Fitting a minibinder to a helical site on a Flavobacterium DUF4168 protein

The site on this DUF4168 domain-containing protein from Flavobacterium posed a problem of mixed chemistry. Its helices presented leucines, isoleucines and threonines among arginines, lysine and glutamates. A binder had to cover the greasy patches while placing its own charges among neighbors of both signs.

The target sequence: MKNFLVVGILFFSLVSFAQKTTQATLTSPQTTKSAGIDVKKVESNLEELSTVLTLTEQQRESFKELFTTKYRLLNEATGGSEERKEIIYQTIARKIEASIPADQFEKLKANKEVFHNITH

The starting binder, 66 residues long: PSERERERRRLFRRIIRFADESPDLEDPEMALRILREFFPDDAARDEEMYREFMEFAERVRARARQ

Predicted structure:
Amino acid sequence: MKNFLVVGILFFSLVSFAQKTTQATLTSPQTTKSAGIDVKKVESNLEELSTVLTLTEQQRESFKELFTTKYRLLNEATGGSEERKEIIYQTIARKIEASIPADQFEKLKANKEVFHNITH
Amino acid sequence: PSERERERRRLFRRIIRFADESPDLEDPEMALRILREFFPDDAARDEEMYREFMEFAERVRARARQ
């Protein structure tokens, strides 16, 4: 990992940071009930995930945000193409993979029902 | 590059292709949100992916101006 260019990394991160700053007020719980359109589905995903993995408190909060984002994207995809939904499914699965050690991800994938429910 | 990095790059390009080929303007906007939120580390590590992202973002903006 010694020969990568750091300068290009910072440019992309700065663009995301500027957008994140604009979005900072949206992380407030001003519409938590509305933003958590189906809080029961998010909690069900967390409960199912917890049957396979032991989550730290920080991991639990991160997955709560991820599943909330998943359902928001899927709600926006209602009536849209199947390919749009498949992109969402793959994106969620990819993010889960990046969020946990590889051995834990393989354990999660081996539980096909739980993995399907938390990515779909 | 690892298999994991190859799979992430494949998804990145699939999202861009999907958005470019879709007649629905909402699909490019959704794609842009997904790429910004879920691929910041990948683009930061890969100058080619960064360029592809920036060119895609400009295409989305140009399309929205019409």

All structures and binding changes described here came from computational predictions, and none was measured.

At the start, the binder's first helix laid Leu11, Ile15 and Phe18 along the target's stretch from Glu83 to Arg94. Its second helix brought Met30, Ile34 and Phe38 to the surface, while binder Arg14, Asp27 and Arg33 formed salt bridges. Each mutant was compared with the working design, the best one found up to that point.

1. E7F+E37Q was predicted to be severely damaging. Binder Glu7 had sat near the like charge of target Glu97, and Glu37 had just grazed target Thr69. Removing a repulsion might have seemed helpful, but the mutant could not be placed reliably on the target, and the blame could not be divided between the mutations.

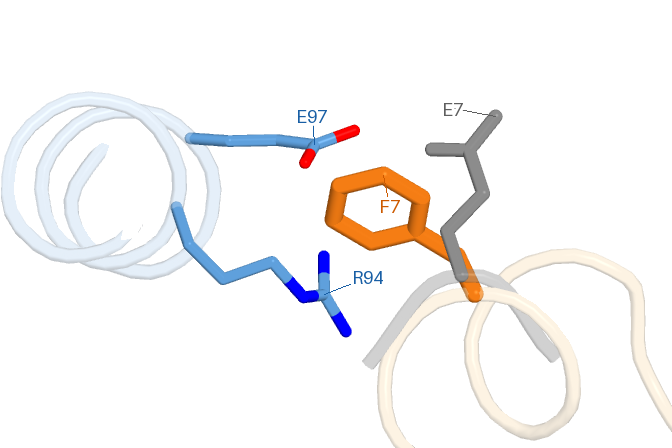
E7F overlaid on the earlier pose near target Arg94 and Glu97, with the old side chain gray, the new one orange and target residues blue. Throughout, dashed lines are the polar contacts of just the one model drawn; the text follows the consensus of the predictions, so the two can differ.

2. With R33E, predicted affinity rose. Binder Arg33 had formed a salt bridge with target Glu76 but also lay close to target Arg84. In a shifted pose, Glu33 paired with target Arg72 and had Glu76 as its like-charged neighbor. Each version thus had one attraction and one repulsion, and the acid presumably struck the better balance. This mutant became the working design.

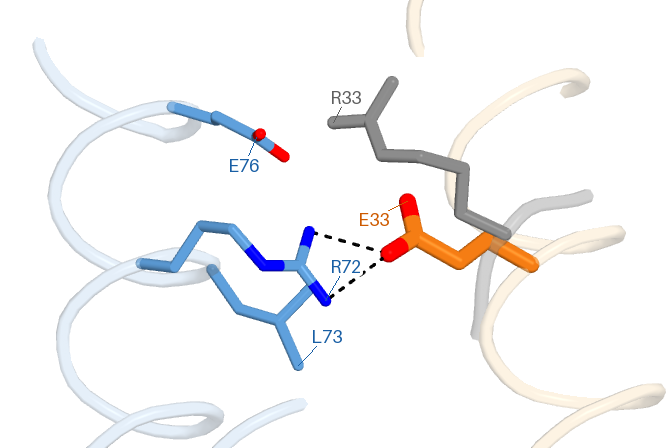
R33E with target Arg72, Leu73 and Glu76.

3. R4A+A44Q left predicted binding about the same. Binder Arg4 had only brushed target Ala98, and after a shift in pose Ala4 brushed Glu97. Position 44 made no lasting contact with either side chain. The long arginine appeared dispensable, but the pair was not kept.

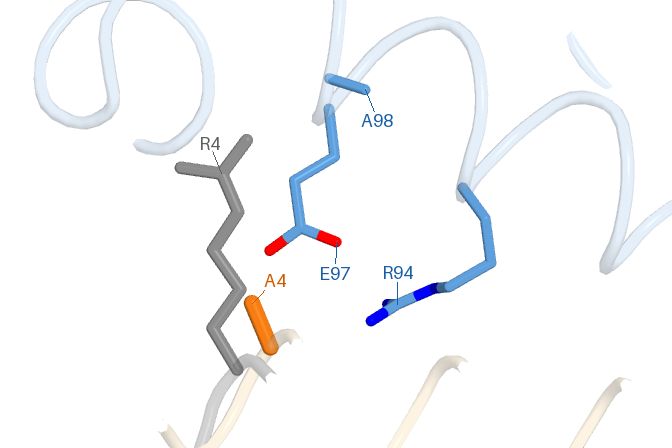
R4A with target Arg94, Glu97 and Ala98.

4. R4A+R36N was predicted to strengthen binding. Ala4 again traded a faint contact with target Ala98 for one with Glu97, and neither Arg36 nor Asn36 touched the target consistently. As the pose moved, binder Arg8 came to rest against target Arg94, and binder Glu7 was no longer close to Glu97. That relief of repulsion may have helped. The previous mutant hinted that R4A was not enough, but R36N was never tested alone. Both mutations joined R33E in the working design.

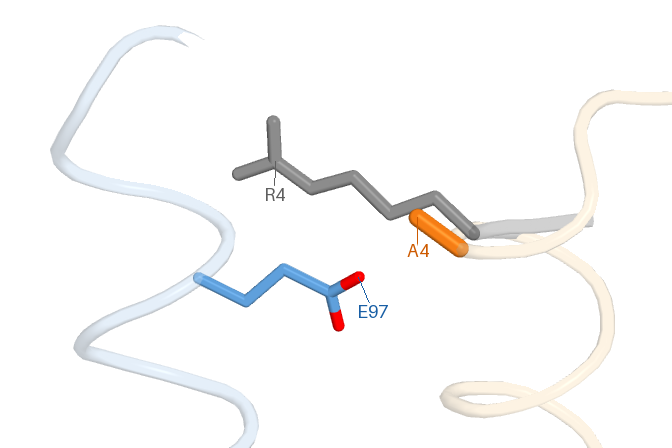
R4A near target Glu97, with the old binder overlaid on the new pose.

5. E37Y brought a large predicted loss. Where binder Glu37 had skimmed target Thr69, the tyrosine lay against both Glu65 and Thr69 and hydrogen-bonded to them. However, the pose changed, and binder Arg14 lost a salt bridge to target Glu83 while binder Glu47 gained one to target Lys2. Accommodating the ring may have cost more than the new contacts returned.

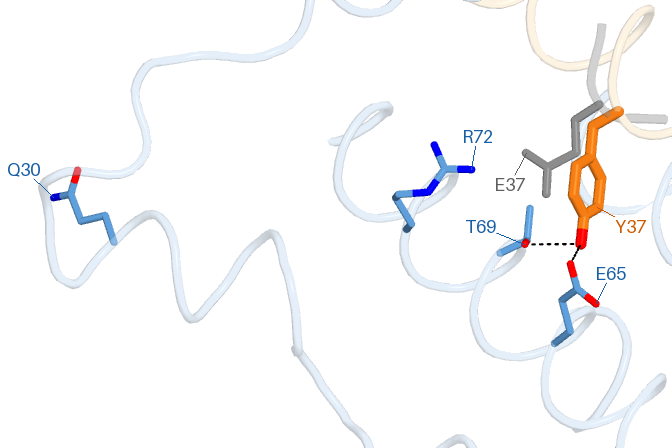
E37Y with target Gln30, Glu65, Thr69 and Arg72.

6. I34N+F39P ranked far lower. Binder Ile34 had rested on target Thr91, whereas Phe39 had no persistent contact. No dependable complex emerged. One mutation made an interface side chain polar and the other put proline into a helix, so either could have been responsible.

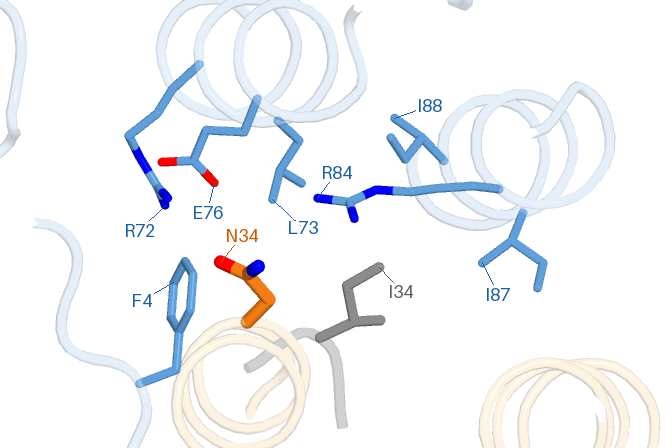
I34N overlaid on the earlier pose, with target residues including Leu73, Ile87 and Ile88.

7. Predicted affinity fell steeply with E37P+M54R. Binder Glu37 had made only its light contact with target Thr69, and Met54, in the third helix, had no regular target partner. The mutant's placement was uncertain. Proline lacks the backbone NH that a helix uses for hydrogen bonding and may have distorted the second helix, though the new arginine could also have contributed.

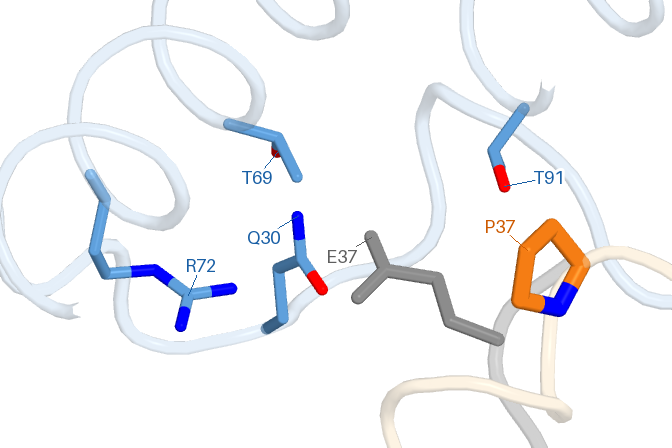
E37P overlaid on the earlier pose, with target Gln30, Thr69, Arg72 and Thr91.

8. I34N+D42H was predicted to weaken binding greatly. The binder again gave up the isoleucine that met target Thr91, this time along with Asp42, which had stayed off the interface. No trustworthy pose was found. Suspicion fell on I34N, now shared by two such mutants.

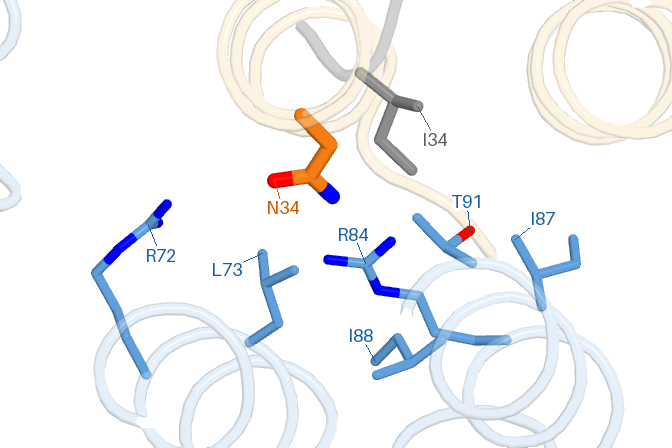
I34N with target residues including Ile87, Ile88 and Thr91.

9. M30V+I34N also ranked far below the working design. Binder Met30 had leaned on target Arg84, one helical turn from Ile34 and its contact with Thr91. Valine shortened one side chain and asparagine made the other polar, plausibly eroding a continuous nonpolar face. With no reliable pose, the valine's own effect remained unknown.

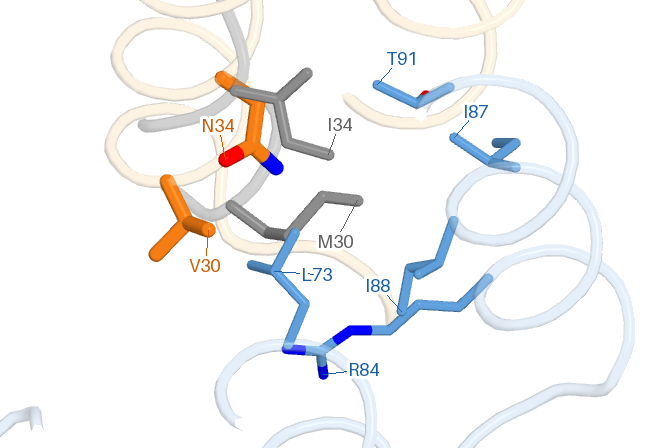
M30V+I34N with target Leu73, Arg84, Ile87, Ile88 and Thr91.

10. N36E+D41E was predicted to be tolerated. Unlike Asn36, binder Glu36 lightly touched target Ser13, while position 41 remained out of steady contact. In the altered pose, binder Tyr50 and Met54 met target Val6 and Ile9. These additions near the target's N-terminus brought no net predicted gain, and the working design stayed as it was.

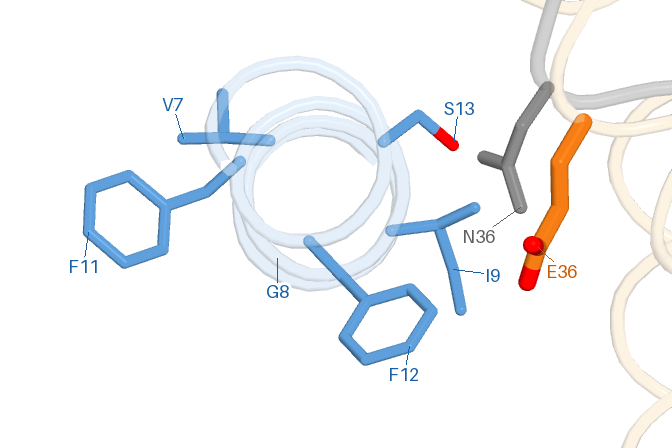
N36E with target residues including Ile9, Phe11, Phe12 and Ser13.

11. I34N alone was predicted to be highly damaging. Replacing the binder's contact with target Thr91 was enough to leave no credible pose, which could account for all three earlier pairs containing this mutation. Isoleucine can cover threonine's methyl group, whereas a similarly sized amide needs hydrogen-bond partners that this spot probably could not supply.

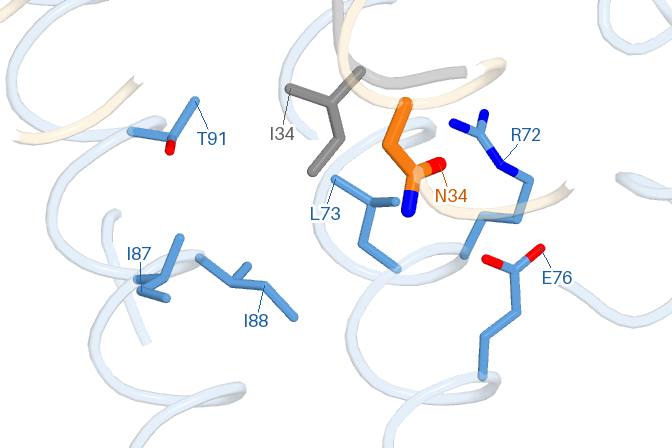
I34N with target residues including Leu73, Ile88 and Thr91.

12. For F39P alone, predicted affinity dropped sharply. Neither side chain at binder position 39 held a target contact, and the shifted pose even brought binder Glu33 and Ile34 against target Leu73. The contacts therefore did not explain the loss. Proline may have disturbed the helix beside Phe38, or the lost ring may have supported the binder's own core.

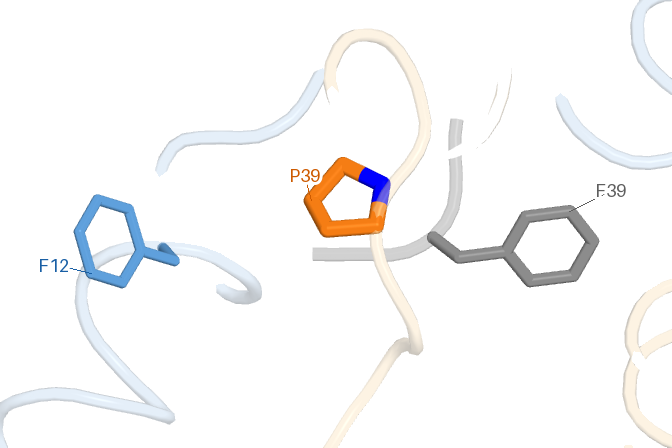
F39P near target Phe12, with the old binder overlaid on the new pose.

13. L11E+L32A produced a major predicted loss. Binder Leu11 had nestled among target Gln90, Thr91 and Arg94, while Leu32 had no stable target contact. The mutant could not be positioned with confidence. Although glutamate might seem a match for Arg94, leucine probably suited the nonpolar portions of these side chains better. L32A could also have loosened the binder's fold, so neither was singled out.

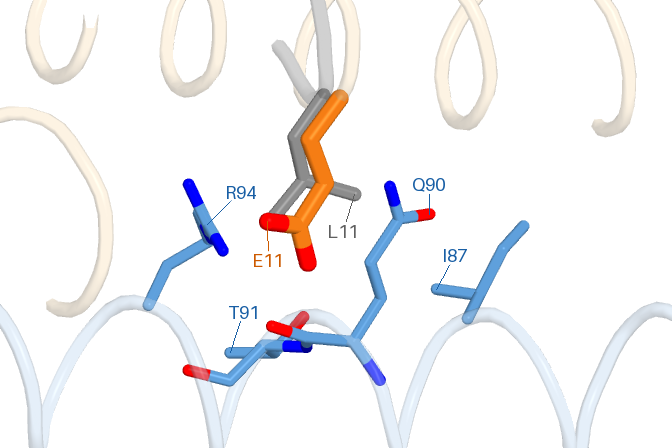
L11E overlaid on the earlier pose, with target Ile87, Gln90, Thr91 and Arg94.

14. D27E+N36H ranked about level with the working design. The longer acid at binder position 27 preserved the salt bridge to target Arg84, suggesting some latitude in reach. His36 found target Phe11 and Leu14, where Asn36 had had no partner, and the pose change brought binder Ile34 against target Leu73. The extra contacts made little predicted difference, and neither mutation was retained.

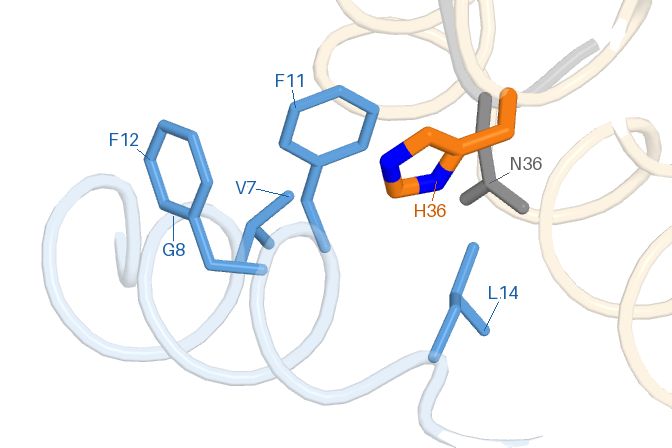
N36H with target residues including Phe11, Phe12 and Leu14.

15. N36M+A43W had essentially no effect on predicted affinity. Neither binder position engaged the target steadily before or after, so the larger hydrophobic groups apparently found nothing there to cover. The pose shifted and binder Ile34 again reached target Leu73, but the working design was unchanged.

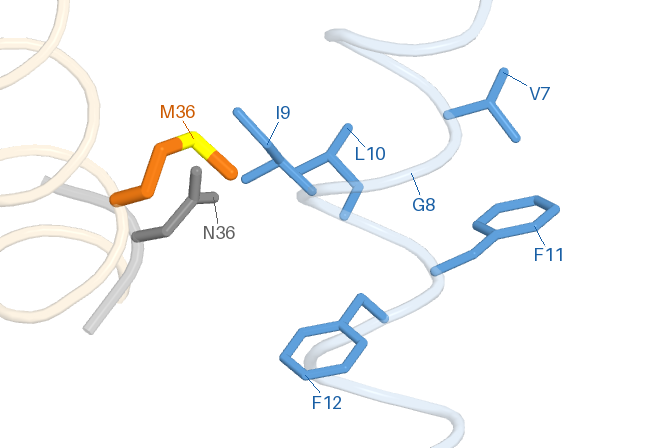
N36M with target residues including Ile9, Leu10, Phe11 and Phe12.

16. E37D+A44K was predicted to weaken binding substantially. The shorter Asp37 lost the binder's slight contact with target Thr69, and Lys44, like the alanine, made no lasting contact. The pose moved, returning binder Glu7 to the vicinity of target Glu97. That repulsion, or aspartate's poorer fit in helices, may have contributed, but the two mutations were not separated.

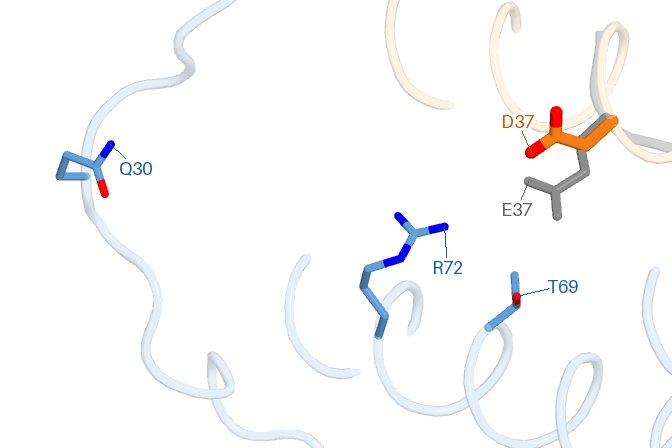
E37D with target Gln30, Thr69 and Arg72.

The best design overall was mutant 4, carrying R4A+R33E+R36N. It ranked far higher than the starting binder, and its interface was predicted with confidence.

Its sequence: PSEAERERRRLFRRIIRFADESPDLEDPEMALEILNEFFPDDAARDEEMYREFMEFAERVRARARQ

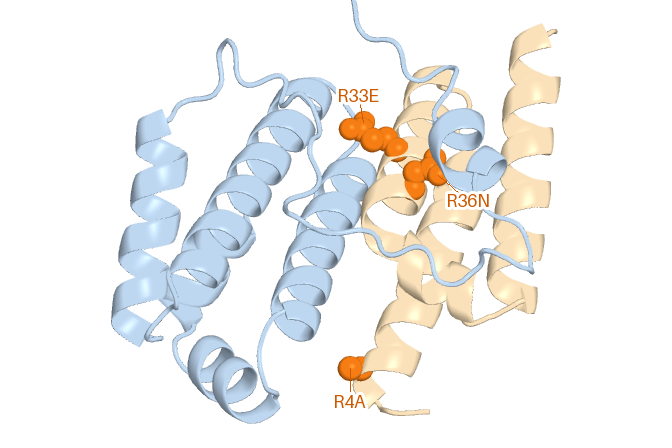
The final complex, with the target pale blue, the binder pale orange and side chains that differ from the start shown as orange spheres.

What the predictions favored against this target was a nonpolar face across two binder helices. On the first, Leu11 met target Gln90, Thr91 and Arg94, while Ile15 and Phe18 covered Ile87. On the second, Met30 lay against target Arg84, Ile34 against Thr91, and Phe38 against Leu66, Thr69, Thr91 and Lys95. The evidence for a hydrophobic side chain was clearest at position 34; Ile15, Phe18 and Phe38 were never varied.

Around that face, the favored design matched charges locally. Binder Arg14 paired with target Glu83 and Glu86, an acid at 27 with Arg84, and Glu33 with Arg72. Position 4 managed with alanine, and position 36 accepted several replacements for arginine in paired mutations. The predictions argued against asparagine at 34, proline at 39 and tyrosine at 37, and less directly against a charge at 11. They also favored leaving Glu37 alone, since every mutant that replaced it ranked far lower. Added contacts with the target's N-terminal segment offered no predicted advantage.